Interviewer: The target is chorismate mutase from Streptosporangiales, with this sequence: MVGALTRRETPDSVVAAREAIDRVDAALAVLLERRAELAGTIQRLKPVGGFAGRDADRERSLVAEMARRAPVLGEARLGPIMNAVIEAGLHLAEERRSASRERGAETPGTEASPE

The starting minibinder is: SLKEFSDANPFIKKFAEETKAELYAIFKAGAGDSEDEDKAILAFVNEIIEVLLLNVRLIYYYY

Modelled complex:
Amino acid sequence: MVGALTRRETPDSVVAAREAIDRVDAALAVLLERRAELAGTIQRLKPVGGFAGRDADRERSLVAEMARRAPVLGEARLGPIMNAVIEAGLHLAEERRSASRERGAETPGTEASPE
Amino acid sequence: SLKEFSDANPFIKKFAEETKAELYAIFKAGAGDSEDEDKAILAFVNEIIEVLLLNVRLIYYYY
């Protein structure tokens, strides 16, 4: 089953195909999570980043490189998929920055609360 | 190159290596006990990590 994925072969049965898809979906989840973690870390370290740092030409180049590895999907389908992935990561980074600011400001018995 | 990018950034390299191990475990769990299959899984996971590093390099230099 996994051997069919690694050798780019068609699975032999519906059960084998489902198991292969389940493994791919698990791998997708890991990759999306790790990508978002790295993006957040990098963007905290940069002087300018987030949505202001987006570069449409560079994003198109990334999608083109990915499409060479995924020609069946192609740029037309990968473009919207990657835009959603990029925006999710940017929104998550912004939410974490907001949440961290709120916790720092609202922590009882520290800088913000004692009277 | 992607290897040069990874080697020059220890935290990215470590993160990539951790991700590689995690993916290997996912695909190994569905595999038999064959040296040839183990090599195929490793090659497949290495290809996946290359794509991850393309994405990370974009973020690193352009976001």

Designer: All structures and binding outcomes here are computational predictions, and none has been measured experimentally.

Interviewer: Would you expect mutating the binder's Asn55 to Asp to help it engage the target?

Designer: No, it is predicted to hinder engagement. Asn55, in the binder's third helix, hydrogen-bonds to target Arg35 and rests against Leu62. With Asp, the binder has no reliable modeled position. An acid beside arginine sounds attractive, but burying a charge may cost more than the pairing returns.

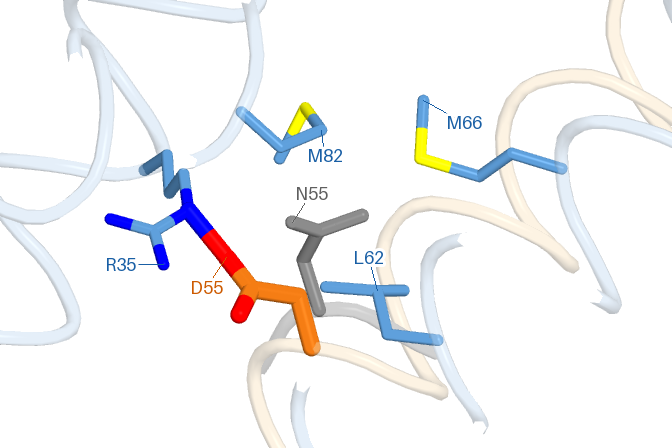
Binder Asn55 (gray) to Asp (orange), with target Arg35, Leu62, Met66 and Met82 in blue. In every panel, a dashed line is a polar contact in that particular model; the text follows the consensus of the predictions, so the two can differ.

Interviewer: How would you describe the impact of Tyr63 to Gln?

Designer: Negative, most likely. The binder's terminal tyrosine touches target Arg54 and Ile86, hydrogen-bonds to Glu59 and makes a backbone hydrogen bond with Lys46. The Gln variant's modeled placement is uncertain, perhaps because it lacks the ring's broad packing surface.

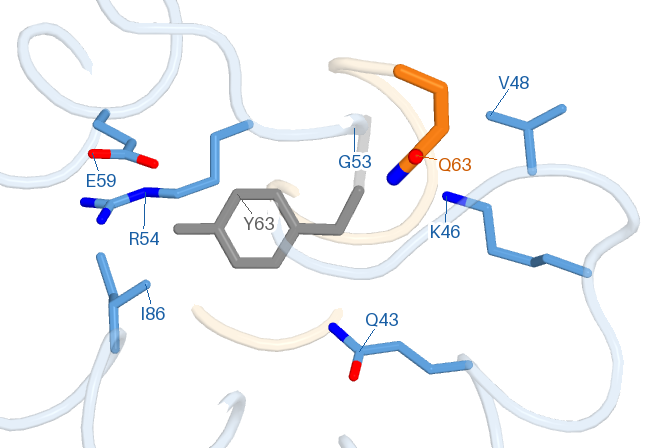
Tyr63 to Gln, overlaid on the earlier pose, with target Lys46, Arg54, Glu59 and Ile86.

Interviewer: Does the Ile26 to Leu variant bind more tightly than the working design, still our starting sequence?

Designer: No, about as tightly, by prediction. In the binder's second helix, Leu keeps Ile's contacts with target Arg23 and Ala26 and adds Ala27. These similarly sized hydrophobic residues seem interchangeable here, and Ile stays.

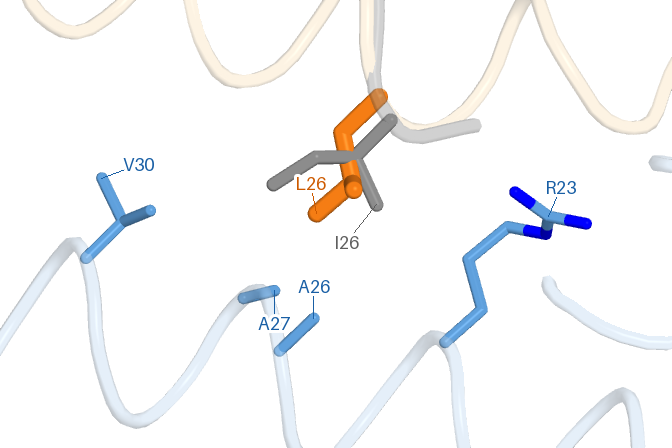
Ile26 to Leu, with target Arg23, Ala26, Ala27 and Val30.

Interviewer: What does Leu54 to Ile do to binding?

Designer: Nothing notable; predicted binding holds steady. Either side chain lies against target Glu65 from the third helix, so the branching seems unimportant.

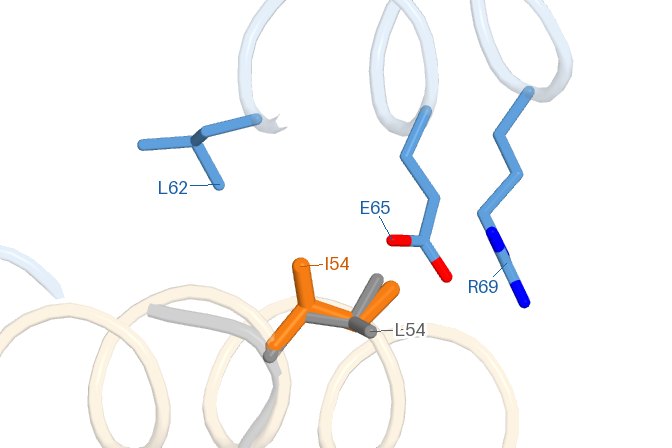
Leu54 to Ile, with target Leu62, Glu65 and Arg69.

Interviewer: Is Phe11 to Thr harmful or helpful?

Designer: Neither, the predictions suggest. Phe11, in the second helix, covers target Leu38, Thr41, Ile42 and Leu45, whereas the small Thr makes no lasting contact. The contacts don't explain why that loss is tolerated. Phe is retained.

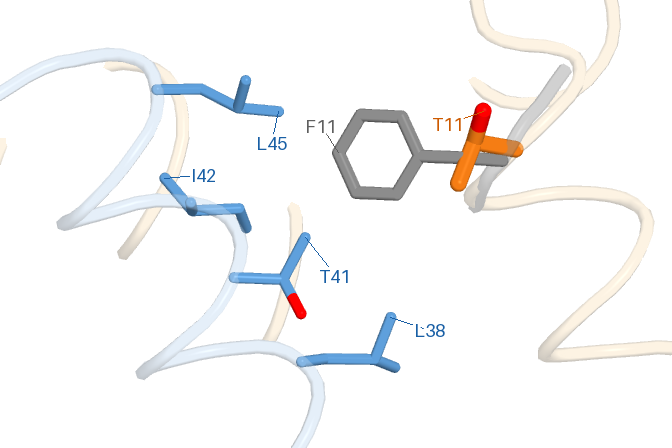
Phe11 to Thr, with target Leu38, Thr41, Ile42 and Leu45.

Interviewer: Would you expect Ile26 to Trp to help engagement?

Designer: No, it is expected to hinder it. Ile fits against target Arg23 and Ala26, but the Trp variant finds no convincing placement. Since Leu is tolerated, the much larger indole ring is probably too bulky.

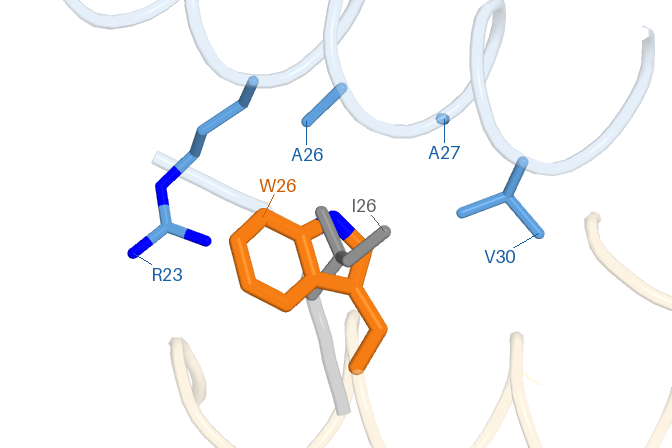
Ile26 to Trp, with target Arg23, Ala26, Ala27 and Val30.

Interviewer: How would you describe the impact of Thr19 to Asp?

Designer: Negligible, most likely. Thr19, in the second helix, leans on target Arg34, and Asp adds a salt bridge to that contact. The cost of stripping water from the charges may cancel the gain, and the mutation isn't carried forward.

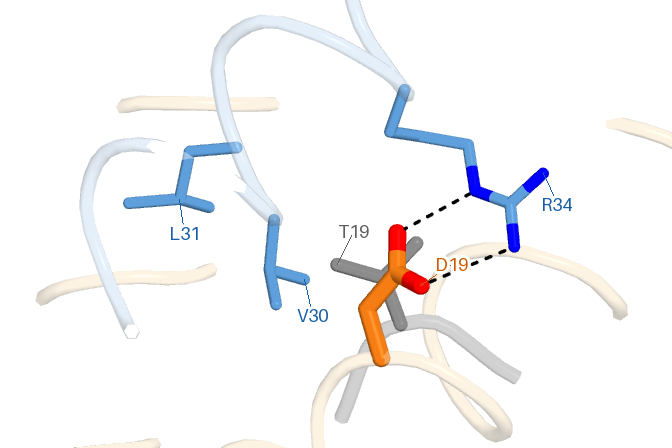
Thr19 to Asp, with target Val30, Leu31 and Arg34.

Interviewer: Does the Gly30 to Ser variant bind more tightly than the working design?

Designer: No, it is predicted to bind less tightly. Gly30, in the second helix, only grazes target Val2 and Arg23, yet Ser leaves the binder's position uncertain. Such faint contacts don't explain the result.

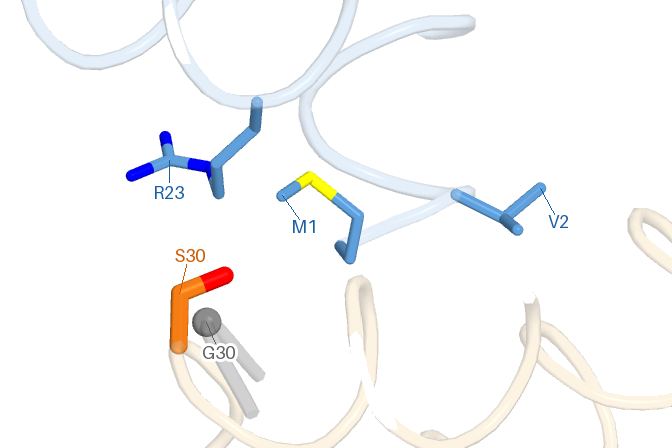
Gly30 to Ser, with target Met1, Val2 and Arg23.

Interviewer: What does Leu58 to Tyr do to binding?

Designer: It strengthens predicted binding, and Tyr58 joins the working design. From the third helix, Leu touches target Arg58 and Leu62. Tyr keeps both and reaches target Glu59 with a hydrogen bond, while binder Tyr63 loses its own bond to that residue. Binder Arg57 also gains a salt bridge with target Glu65, and binder Tyr60 a backbone hydrogen bond with target Lys46. The benefit may come from a ring that both packs and presents a hydroxyl, or from these surrounding adjustments.

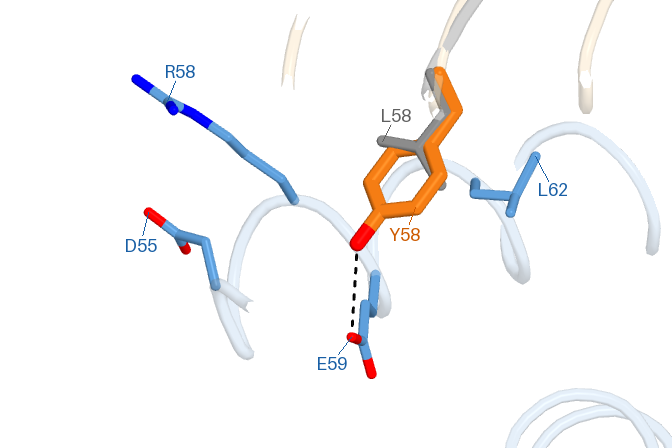
Leu58 to Tyr, with target Asp55, Arg58, Glu59 and Leu62.

Interviewer: Is Glu22 to Asp harmful or helpful?

Designer: Neither, as modeled. The shorter acid, on the second helix, loses contact with target Val30 but keeps the salt bridge to Arg34, so the extra reach seems dispensable. Glu stays.

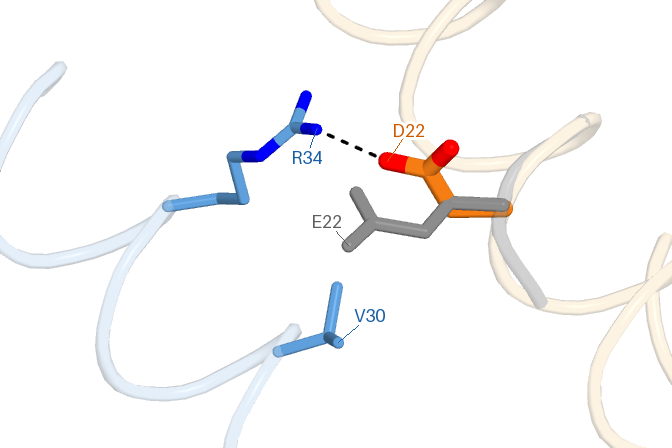
Glu22 to Asp, with target Val30 and Arg34.

Interviewer: Would you expect Leu52 to Glu to help engagement?

Designer: No, predicted engagement seems unaffected. Leu52, in the third helix, meets target Leu31 and Arg35. Glu keeps only Leu31 and forms no salt bridge with the arginine. Its methylene groups may supply enough packing, but Leu remains.

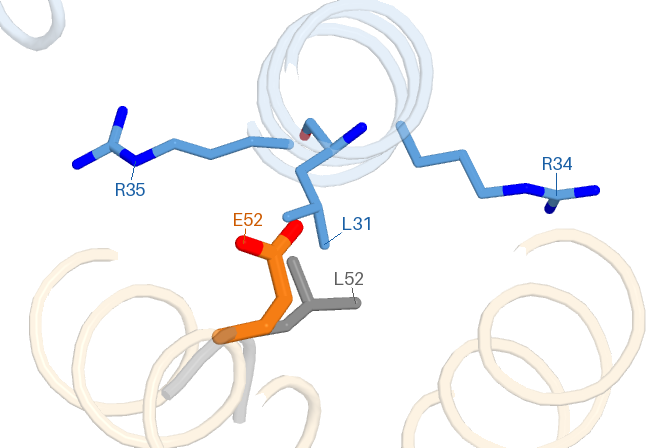
Leu52 to Glu, with target Leu31, Arg34 and Arg35.

Interviewer: How would you describe the impact of Ile26 to Gln?

Designer: Negative, most likely. In the working design, Ile26 nestles against target Arg23 and Ala26, with a backbone hydrogen bond to Arg23. Gln merely brushes this patch, and binder Phe27 and Leu52 lose contact with target Arg23 and Leu31, respectively. A polar amide seems to seat the helix less well than Ile or Leu.

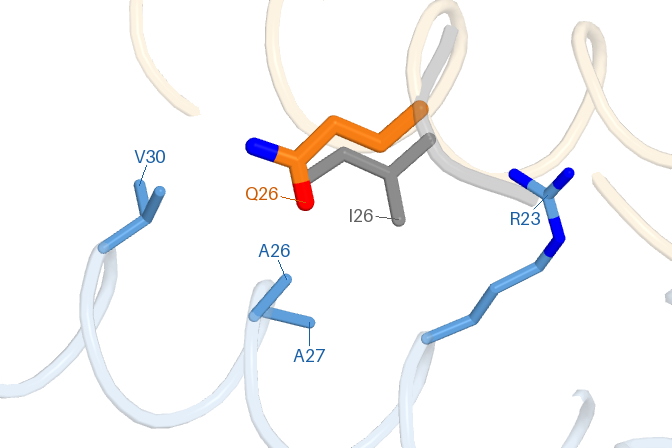
Ile26 to Gln, with target Arg23, Ala26, Ala27 and Val30.

Interviewer: Does the Phe27 to Asp variant bind more tightly than the working design?

Designer: No, far less tightly, by prediction. This second-helix ring covers target Val2, Arg23 and Ala27, and with Asp no dependable arrangement emerges. A small charged group presumably cannot replace that nonpolar surface, even with an arginine nearby.

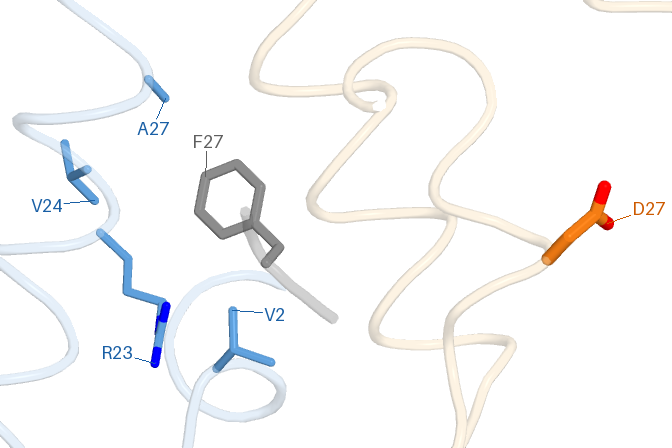
Phe27 to Asp, overlaid on the earlier pose, with target Val2, Arg23, Val24 and Ala27.

Interviewer: What does Phe15 to Met do to binding?

Designer: It strengthens computed binding, so Met15 is carried forward. On the second helix, Phe touches target Glu37 and Leu38, while Met keeps just Leu38. A flexible chain may settle more comfortably than a rigid ring, though the contacts alone don't account for the gain.

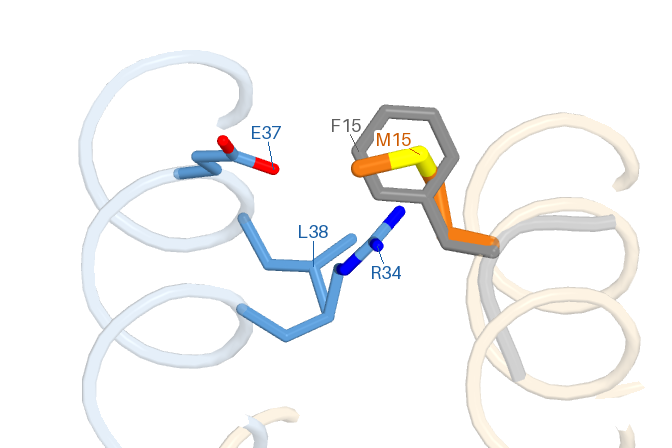
Phe15 to Met, with target Arg34, Glu37 and Leu38.

Interviewer: Is Gly30 to Asp harmful or helpful?

Designer: Neither, according to the predictions, and Gly stays. Gly skims target Arg23, and Asp adds only glancing contact with Met1 and Val2. Because this larger residue is tolerated, simple crowding is unlikely to explain the earlier step with Ser.

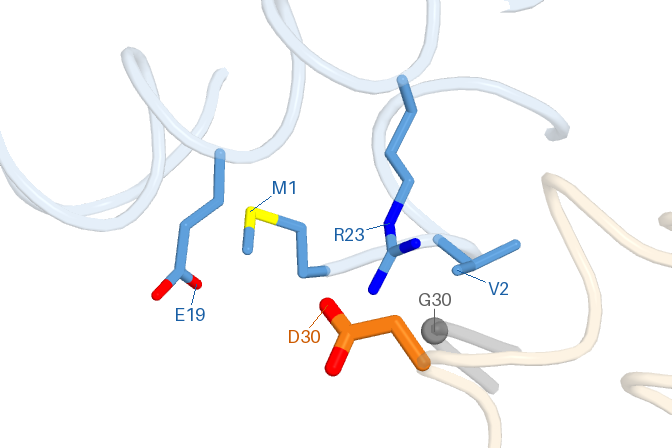
Gly30 to Asp, with target Met1, Val2, Glu19 and Arg23.

Interviewer: Would you expect Ile48 to Leu to help engagement?

Designer: Yes, it is predicted to help, and Leu48 enters the working design. Both residues meet target Leu31 from the third helix, and binder Phe27 loses a contact with target Leu5, so added contacts aren't the explanation. Leucine's shape or its greater preference for helices may be responsible.

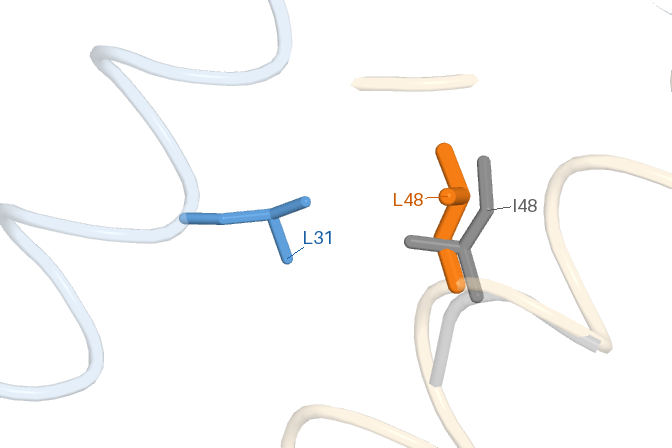
Ile48 to Leu, with target Leu31.

Interviewer: How would you describe the impact of returning Tyr58 to Leu?

Designer: Negligible, most likely. Leu keeps target Arg58 and Leu62 but gives up Glu59, which binder Tyr63 now touches. By this step, Tyr58 no longer shows its hydrogen bond to Glu59, so its earlier advantage may depend on the surrounding sequence. The working design keeps Tyr.

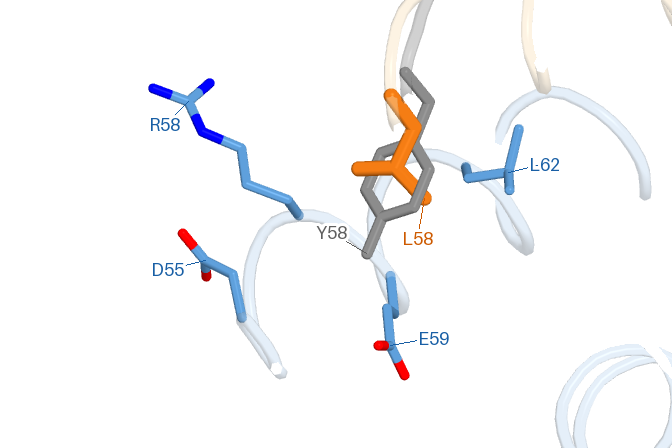
Tyr58 to Leu, with target Asp55, Arg58, Glu59 and Leu62.

Interviewer: Does the Leu52 to Pro variant bind more tightly than the working design?

Designer: No, it is expected to bind much less tightly. Leu sits against target Leu31 and Arg35, while the Pro variant cannot be placed with confidence. Given that Glu is tolerated, the likely problem is the backbone: proline lacks an amide hydrogen and could disrupt the third helix.

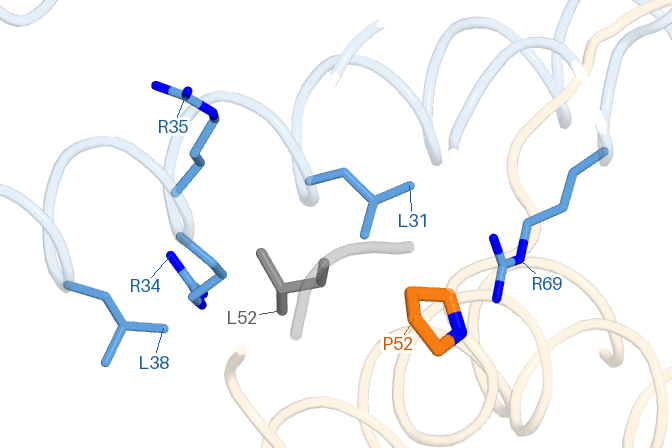
Leu52 to Pro, overlaid on the earlier pose, with target Leu31, Arg34, Arg35 and Leu38.

Interviewer: Which design ranks best overall?

Designer: The one combining Leu58 to Tyr, Phe15 to Met and Ile48 to Leu. Its predicted binding is far better than the starting design's, and its interface is modeled with confidence.

Its sequence is: SLKEFSDANPFIKKMAEETKAELYAIFKAGAGDSEDEDKAILAFVNELIEVLLLNVRYIYYYY

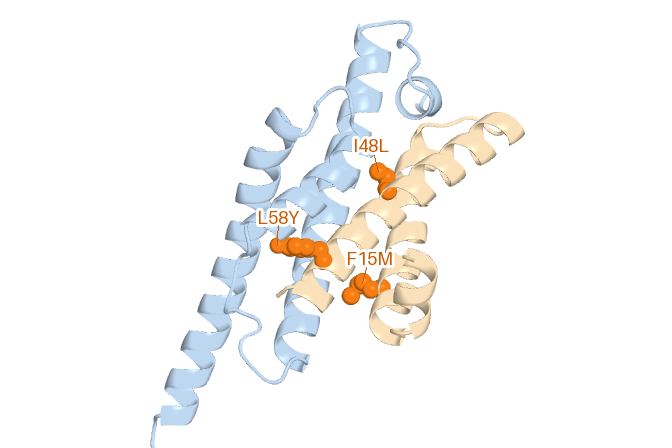
The final complex, with the target pale blue, the binder pale orange, and binder Met15, Leu48 and Tyr58 as orange spheres.

Interviewer: What does this target want from a binder?

Designer: The predictions favor two helices presenting a largely hydrophobic face with a few well-placed polar groups. On the binder's second helix, that means a medium aliphatic residue at 26 and Phe at 27, against the target's Arg23, Ala26 and Ala27 patch, with Met at 15 against target Leu38.

On the third helix, they favor Leu at 48 against target Leu31 and neutral Asn at 55 bonded to target Arg35. Tyr suits binder position 58, beside target Arg58, Glu59 and Leu62, although Leu does about as well in the final sequence. At the binder's tip, Tyr63 is preferred to Gln and ends up against target Ile86 and Leu90.

Binder positions 11, 19, 22 and 54 tolerate the substitutions tried, and an extra salt bridge is no guarantee of a gain. The predictions argue against Trp or Gln at 26, Ser at 30 and Asp at 55, and most strongly against Asp at 27 and Pro at 52.